Mutating a minibinder against a NinB family protein

The surface that the minibinder covered on its target, a NinB family protein from Pseudomonadota, was formed by two helices and a short loop. It combined nonpolar side chains, including phenylalanine, methionine and alanine, with glutamates, a glutamine and a lysine.

The target sequence was: MTRRTFFLAHEQARRNVADFAQKAPDGWMVVFSEPRKKRAQEEKYHAMIAEIASQVEHIGRKWDADDMKRLLVDEFADEMRLAGTPLHHDGRVTVSFDGRRTVQLGIQTAEFYVKEAAQFIEFLYAFGAARDVVFSE

The 78-residue binder began as: MSRENMNLNDVLDSLSPEMRRAYFRAVFALRKKLTPEEMKEFREAFVERFKRKGFKNAEDIEAFKERFLERVLRRRGQ

Co-folded model of the target and the binder:
Amino acid sequence: MTRRTFFLAHEQARRNVADFAQKAPDGWMVVFSEPRKKRAQEEKYHAMIAEIASQVEHIGRKWDADDMKRLLVDEFADEMRLAGTPLHHDGRVTVSFDGRRTVQLGIQTAEFYVKEAAQFIEFLYAFGAARDVVFSE
Amino acid sequence: MSRENMNLNDVLDSLSPEMRRAYFRAVFALRKKLTPEEMKEFREAFVERFKRKGFKNAEDIEAFKERFLERVLRRRGQ
Repeated sequence: MTRRTFFLAHEQARRNVADFAQKAPDGWMVVFSEPRKKRAQEEKYHAMIAEIASQVEHIGRKWDADDMKRLLVDEFADEMRLAGTPLHHDGRVTVSFDGRRTVQLGIQTAEFYVKEAAQFIEFLYAFGAARDVVFSE
Repeated sequence: MSRENMNLNDVLDSLSPEMRRAYFRAVFALRKKLTPEEMKEFREAFVERFKRKGFKNAEDIEAFKERFLERVLRRRGQ
């Protein structure tokens, strides 16, 4: 196993992290982060994106679920950026090594925190409502 | 007691799902009518309103959105 993950949900978990840190191999890295999205959240927003894709046109055509996902994630990311609270992997735009060109790295929902996924789901409900999308739930 | 450093993300986290949805619906409705600067003003006003009084429910957010829109239109169209 090349990774060990703990969730700091209770006191025993916190003790286990401390113990592992004392015993971990030399050169190992420790990362603390907000929890990433739950499986249920992921299933929920993917279903919603598919429903939007089947019912909403953009630039006079329908787009498949993968393309619609990119469009909706970009729209959500932009709104959060404009609000001054960008997604933690937002606007992955950087500069080339020589500093002269802009490089687009994309936005990945795989990296959403639990809180970001929850907000995204409500964003999708509102987006769909504004366009008369029928969601199955 | 409001915290001085709350941002929109903190506000949205403290709202119910229905109220978060109402916020985004308000944004989509206002985008059709307001400039980017007025939208920025709305987002800031929303956070400040929450910090002072909170929101009771989604209807309270809708009412806030309507009052904000009315003020902006009056300011322009007078």

All structures and outcomes described here were computed, and none was measured in an experiment. In the starting model, the binder's first helix lay beside the target loop, its second ran across both target helices, and its third contributed an arginine. Each design was compared with the parent sequence, meaning the best one found up to that point, and its mutations were carried forward only if it outperformed that parent.

The first design combined Pro17Lys in the binder's second helix with Arg43Ile in its third. Pro17 had rested against target Glu122, while Arg43 had formed a salt bridge with target Glu79 and touched Leu82 and Ala83. The pair underperformed the starting sequence by a wide margin in silico. No reliable binding arrangement emerged. Loss of the salt bridge was a plausible cause, but its effect could not be separated from that of replacing the proline.

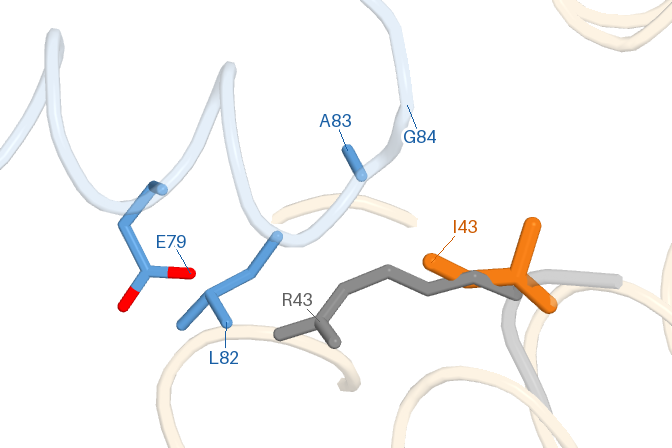
Arg43Ile is shown with the old side chain in gray, the new one in orange, and target Glu79, Leu82, Ala83 and Gly84 in blue. Each close-up shows one of several predicted models, with close polar atoms joined by dashes; some don't hold up in repeat predictions, and the text doesn't count them.

Leu12Thr altered a first-helix residue that had packed against target Gln119. This design greatly underperformed the parent sequence, and the binder could not be placed with confidence. Threonine is shorter, more polar and less favorable in a helix than leucine, so the position probably needed more nonpolar bulk.

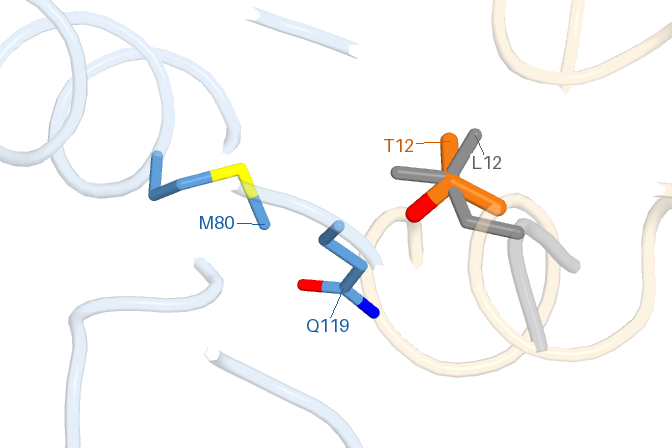
Leu12Thr is shown near target Met80 and Gln119, with the variant superimposed on the earlier design.

Asn7Arg lengthened a residue in the loop before the binder's first helix, where asparagine had touched target Thr85. The result was about level with the parent sequence, and Asn7 stayed. Arginine touched the same threonine but found no acidic partner. Elsewhere, binder Leu12 gained contact with target Met80 and binder Arg31 lost its salt bridge to target Glu79, shifts that may have offset each other.

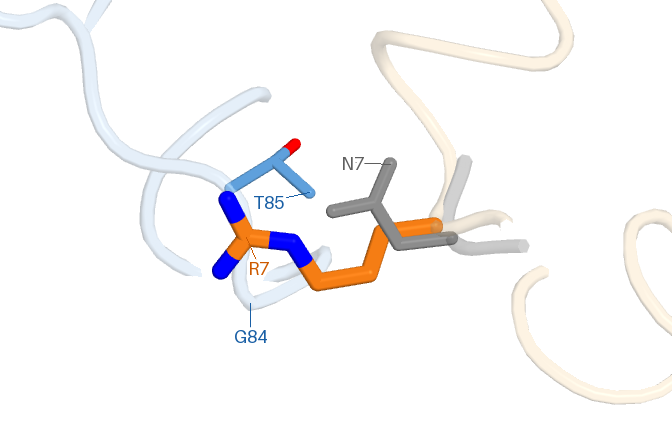
Asn7Arg is shown beside target Gly84 and Thr85.

Glu4Asp and Asp13Glu were introduced together, each preserving a negative charge. Glu4, in a binder loop, had made no steady contact with the target, whereas Asp13 in the first helix had formed a salt bridge with target Lys115. In silico, the design underperformed severely. It yielded no dependable model of the complex, so contacts could not explain the decline or assign it to either mutation.

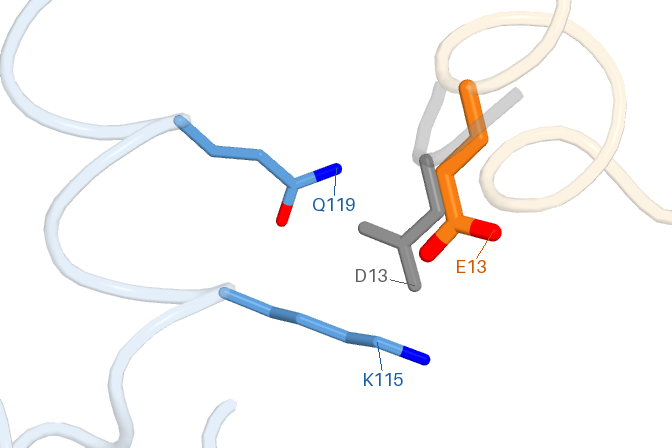
Asp13Glu is shown with target Lys115 and Gln119.

Arg20Thr put a short, neutral side chain in the second helix, where arginine had lain against target Glu122. This design outperformed the parent sequence, and Thr20 was carried forward. Threonine maintained the contact with Glu122. The arginine had not formed a salt bridge there despite its charge, so a compact residue may have supplied similar packing without the cost of restraining a long, flexible chain.

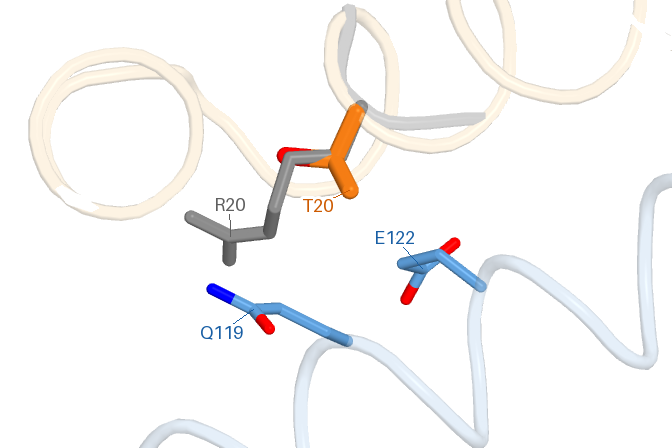
Arg20Thr is shown with target Gln119 and Glu122.

The next design paired Asn9Gln in the first helix with Val27Arg in the second. Asn9 had touched target Thr85 and hydrogen-bonded to Gln119, and Val27 had packed against target Glu79. The combination underperformed the Thr20 parent heavily. Gln9 still reached Thr85 but lacked the hydrogen bond. Arg27 touched target Ala83 and formed a salt bridge with Glu79, while binder Arg43 lost its own bridge to that glutamate and its contact with target Leu82. The arginines may have competed for one partner, although neither mutation was tested alone.

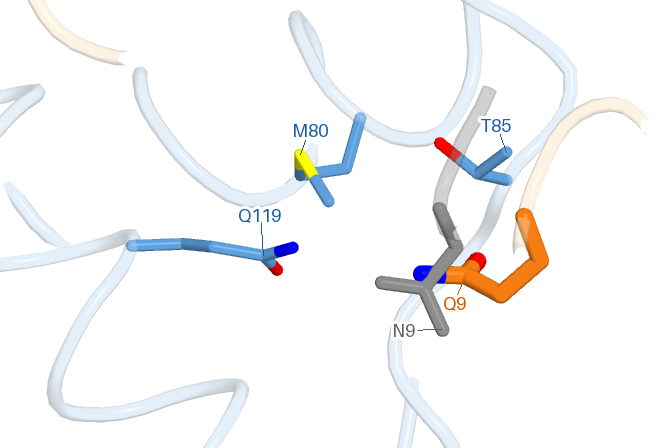
Asn9Gln is shown with target Met80, Thr85 and Gln119.

Phe28Ile removed a second-helix ring that had lain against target Phe123, Ala126 and Phe127. Computed performance was essentially unchanged, and the parent sequence kept Phe28. Isoleucine reached Ala126 and Phe127 but not Phe123, while binder Phe24 picked up contacts with target Gln119 and Glu122. A smaller hydrophobic side chain apparently sufficed on this part of the nonpolar patch.

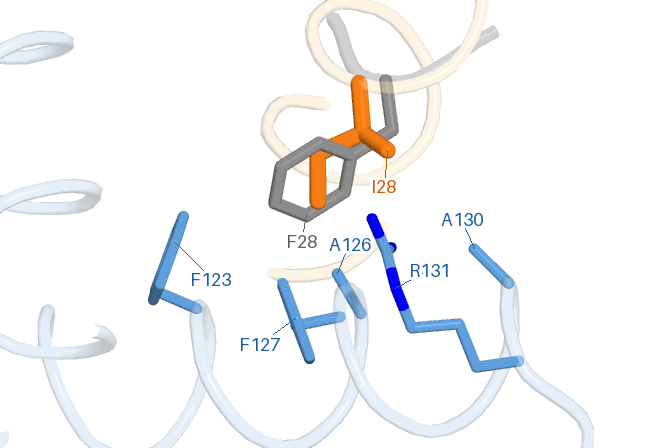
Phe28Ile is shown with target residues including Phe123, Ala126 and Phe127.

Leu8Val shortened the residue at the start of the binder's first helix, which had contacted target Ala83. The design fell far short of the parent sequence in silico, and its placement on the target was uncertain. Valine branches next to the backbone and may have fitted this turn of helix poorly, but there were no trustworthy contacts against which to check that idea.

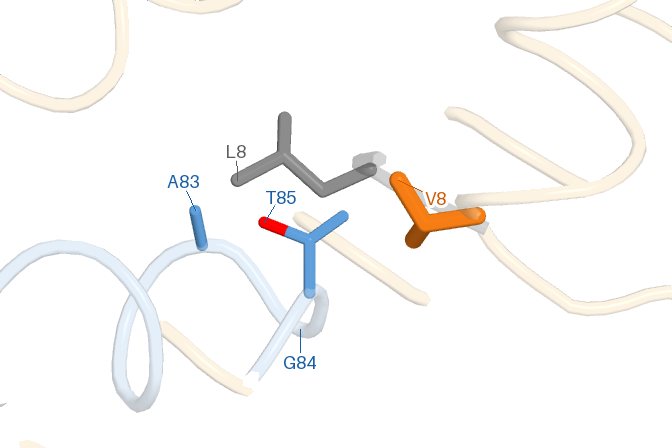
Leu8Val is shown beside target Ala83, Gly84 and Thr85.

Arg31Val replaced a second-helix arginine that had formed salt bridges with target Glu75 and Glu79. It underperformed by a large margin. Valine packed against target Glu79 and Leu82, and farther away binder Asn7 and Asn9 lost their contacts with target Thr85, Asn9 also losing its hydrogen bond to Gln119. The likeliest explanation was that nonpolar packing could not stand in for a positive charge beside the glutamates.

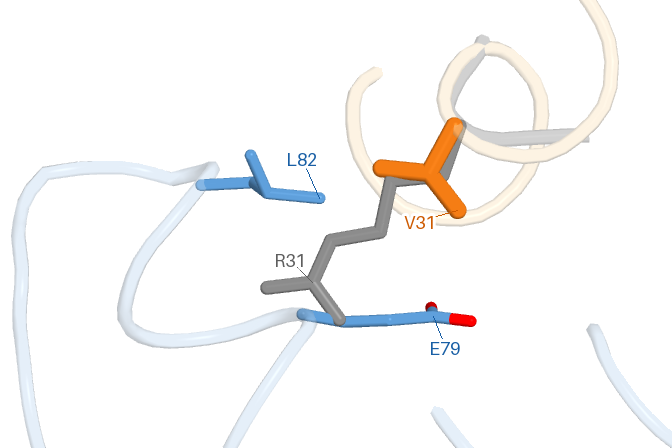
Arg31Val is shown with target Glu79 and Leu82, with the earlier binder superimposed on the new arrangement.

Pro17Tyr placed an aromatic ring near the start of the second helix, where proline had met target Glu122. The parent sequence far outperformed this design. Tyrosine also packed against Glu122, so the contacts did not account for the difference. Proline often suits the first turn of a helix, and a role in shaping the backbone would fit both this result and that of the earlier design containing Pro17Lys.

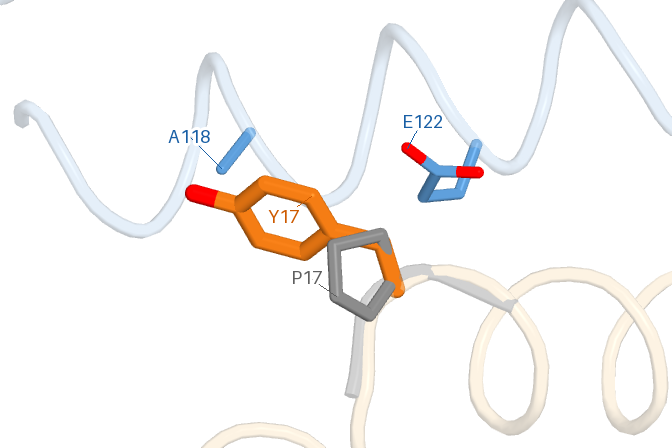
Pro17Tyr is shown with target Ala118 and Glu122.

Leu8Pro and Arg31Lys changed the first and second helices together. Leu8 had touched target Ala83, and Arg31 had paired with target Glu75 and Glu79. The design outperformed its parent in silico, and both mutations joined Thr20 in the parent sequence. Lys31 preserved the salt bridges that valine had lost, consistent with a need for positive charge, whereas Pro8 only grazed target Thr85. Binder Leu12 gained contact with target Ala83, and binder Thr20 with target Gln119. Binder Asn7 and Asn9 gave up their packing against Thr85, and Asn9 its hydrogen bond to Gln119. Proline may have suited the start of the helix in a way that valine did not, but neither mutation could be credited separately.

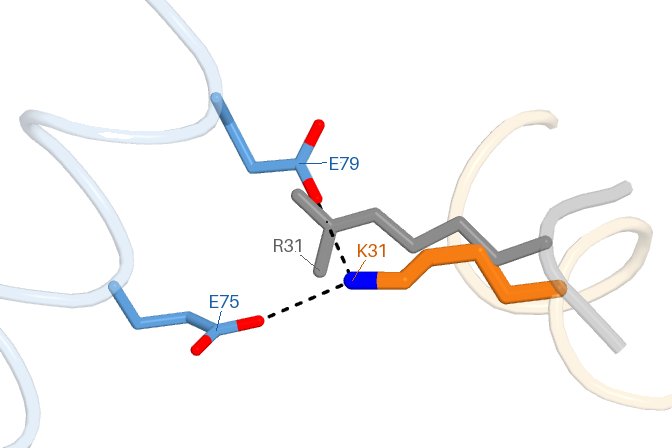
Arg31Lys is shown with target Glu75 and Glu79.

Phe24Ile changed a second-helix residue in the middle of the interface, whose ring now lay against target Phe76 and Phe123. This design underperformed the new parent sequence drastically, and no convincing complex was predicted. A short, branched side chain probably could not fill the space that the ring had occupied among the target's aromatic residues.

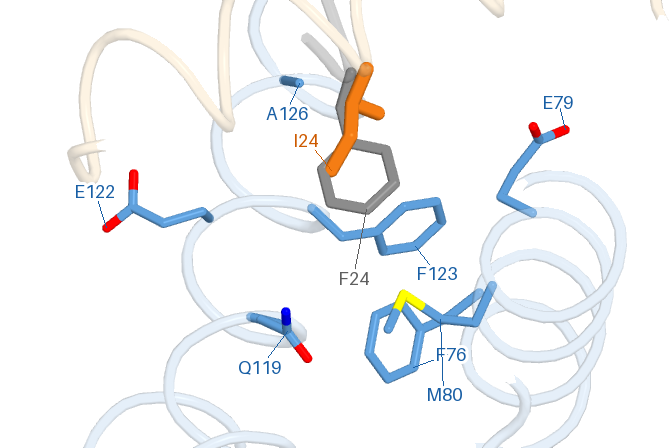
Phe24Ile is shown with target residues including Phe76, Met80 and Phe123.

Phe24Leu offered the same target phenylalanines a side chain that branches farther from the backbone and favors helices. It too underperformed by a wide margin. Leucine touched target Phe123 but not Phe76, and binder Thr20 lost contact with target Gln119. Hydrophobicity alone therefore seemed insufficient at position 24, where the reach or flat shape of the ring probably mattered.

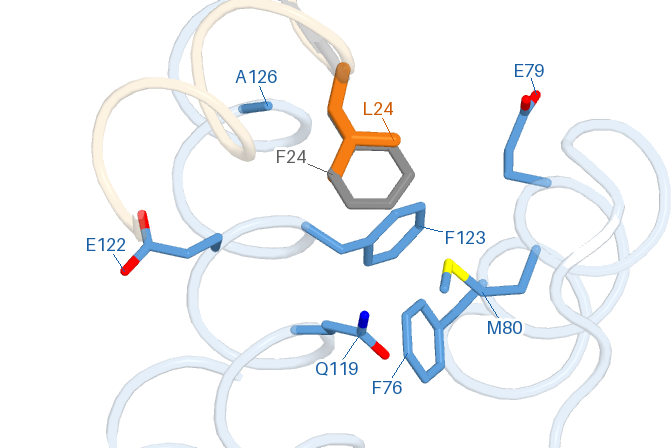
Phe24Leu is shown with target residues including Phe76, Gln119 and Phe123.

Asn9Ala removed a first-helix amide that by this stage only brushed target Gly84 and Thr85. The design roughly matched the parent sequence and was not adopted. Alanine packed against Thr85, binder Arg21 gained contact with target Ala126, and binder Leu12 lost contact with target Ala83. With its hydrogen bond to target Gln119 already gone, the asparagine presumably had little left to lose.

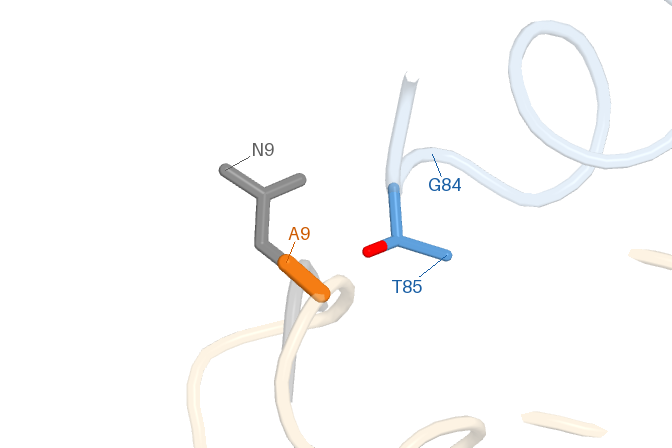
Asn9Ala is shown beside target Gly84 and Thr85.

Arg21Gln and Phe24Ala were combined in the second helix. Arg21 had formed a salt bridge with target Glu122 and lain against Tyr125, while Phe24 had contacted target Phe76 and Phe123. Together they greatly underperformed in silico, leaving the binder without a well-defined position. The other substitutions of Phe24 suggested that losing the ring could have been enough, so the cost of neutralizing Arg21 remained unknown.

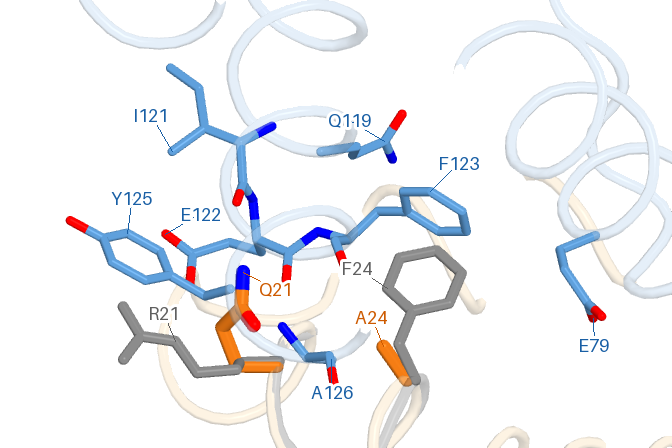
Phe24Ala and Arg21Gln are shown near target Glu122, Phe123 and Tyr125, with the variant superimposed on the earlier design.

Arg25Gln neutralized a second-helix residue that had touched target Ala126. There was no appreciable change in performance, and Arg25 remained. Glutamine made the same contact, which suggested that this alanine needed only a side chain to lie against and gained little from a nearby charge.

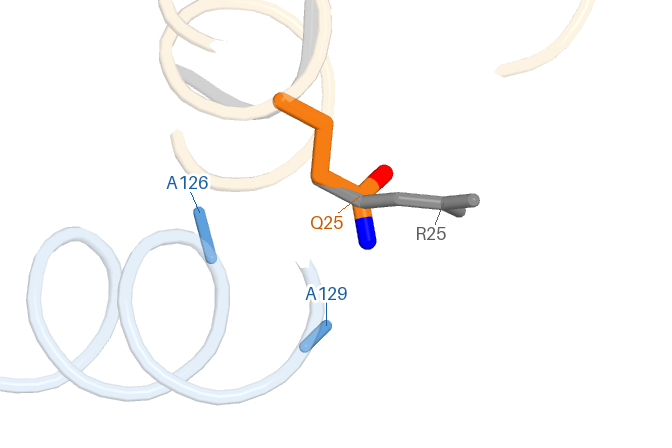
Arg25Gln is shown with target Ala126 and Ala129.

Leu12Phe enlarged a first-helix residue that, in the current parent, packed against target Ala83 and Thr85. The design outperformed that parent in silico, and Phe12 was retained. The ring kept both contacts, and its neighbors gained others: binder Pro8 met target Gly84, binder Asn9 hydrogen-bonded to target Thr85, and binder Phe24 reached target Met80. Binder Asp13 lost a hydrogen bond to target Gln119. The added nonpolar bulk probably seated the first helix better against the target loop, in keeping with the poor result for the smaller threonine.

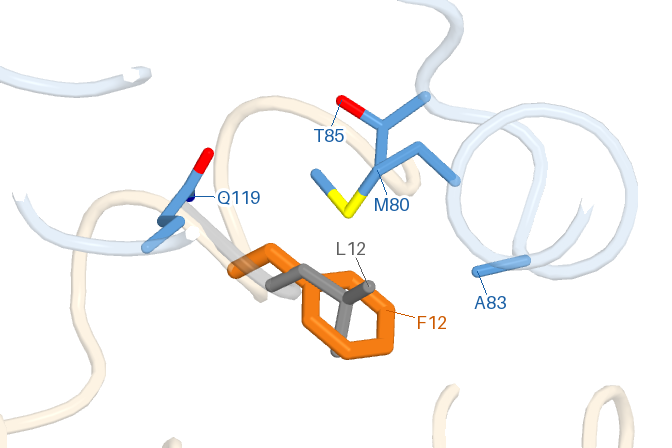
Leu12Phe is shown with target Met80, Ala83, Thr85 and Gln119.

Asp13Glu was then made alone, lengthening the first-helix residue that paired with target Lys115. It performed on a par with the parent sequence, which kept Asp13. Glutamate preserved the salt bridge but also approached the like charge of target Glu34, which may have cancelled any benefit of its reach. The earlier decline with Glu4Asp and Asp13Glu might thus have reflected position 4, the combination, or the different parent.

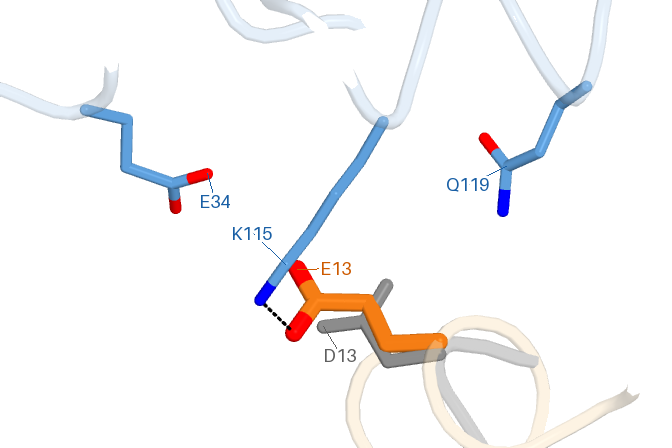
Asp13Glu is shown with target Glu34, Lys115 and Gln119.

The best design overall carried Leu8Pro, Leu12Phe, Arg20Thr and Arg31Lys. It far outperformed the starting binder in silico, and its interface was predicted with confidence.

Its sequence was: MSRENMNPNDVFDSLSPEMTRAYFRAVFALKKKLTPEEMKEFREAFVERFKRKGFKNAEDIEAFKERFLERVLRRRGQ

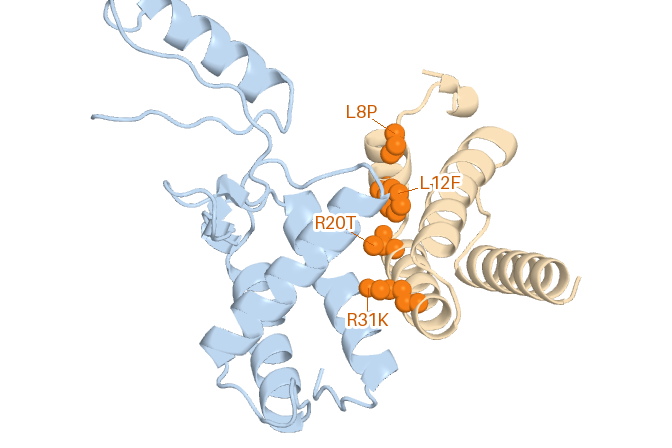
The whole final complex is shown with the target in pale blue, the binder in pale orange, and the side chains that differ from the start as orange spheres.

The predictions favored a binder with a nonpolar center flanked by matched charges. Binder position 24 called for phenylalanine against target Phe76, Met80 and Phe123, whereas position 28 accepted either phenylalanine or isoleucine. Position 12 did best with a large hydrophobic residue against target Ala83 and Thr85, and position 20 with a compact threonine. Around this center, the favored design placed a positive residue at 31 beside target Glu75 and Glu79, and an acidic one at 13 beside target Lys115. It also paired binder Arg21 with target Glu122 and binder Arg43 with target Glu79, although neither arginine was tested alone. Prolines at binder positions 8 and 17 appeared to suit the starts of the helices, while positions 7, 9 and 25 tolerated the single mutations tried. The predictions argued against shrinking the side chain at 12 or 24, removing the charge at 31, placing valine at 8 or replacing Pro17, and, more tentatively, against crowding another arginine onto target Glu79.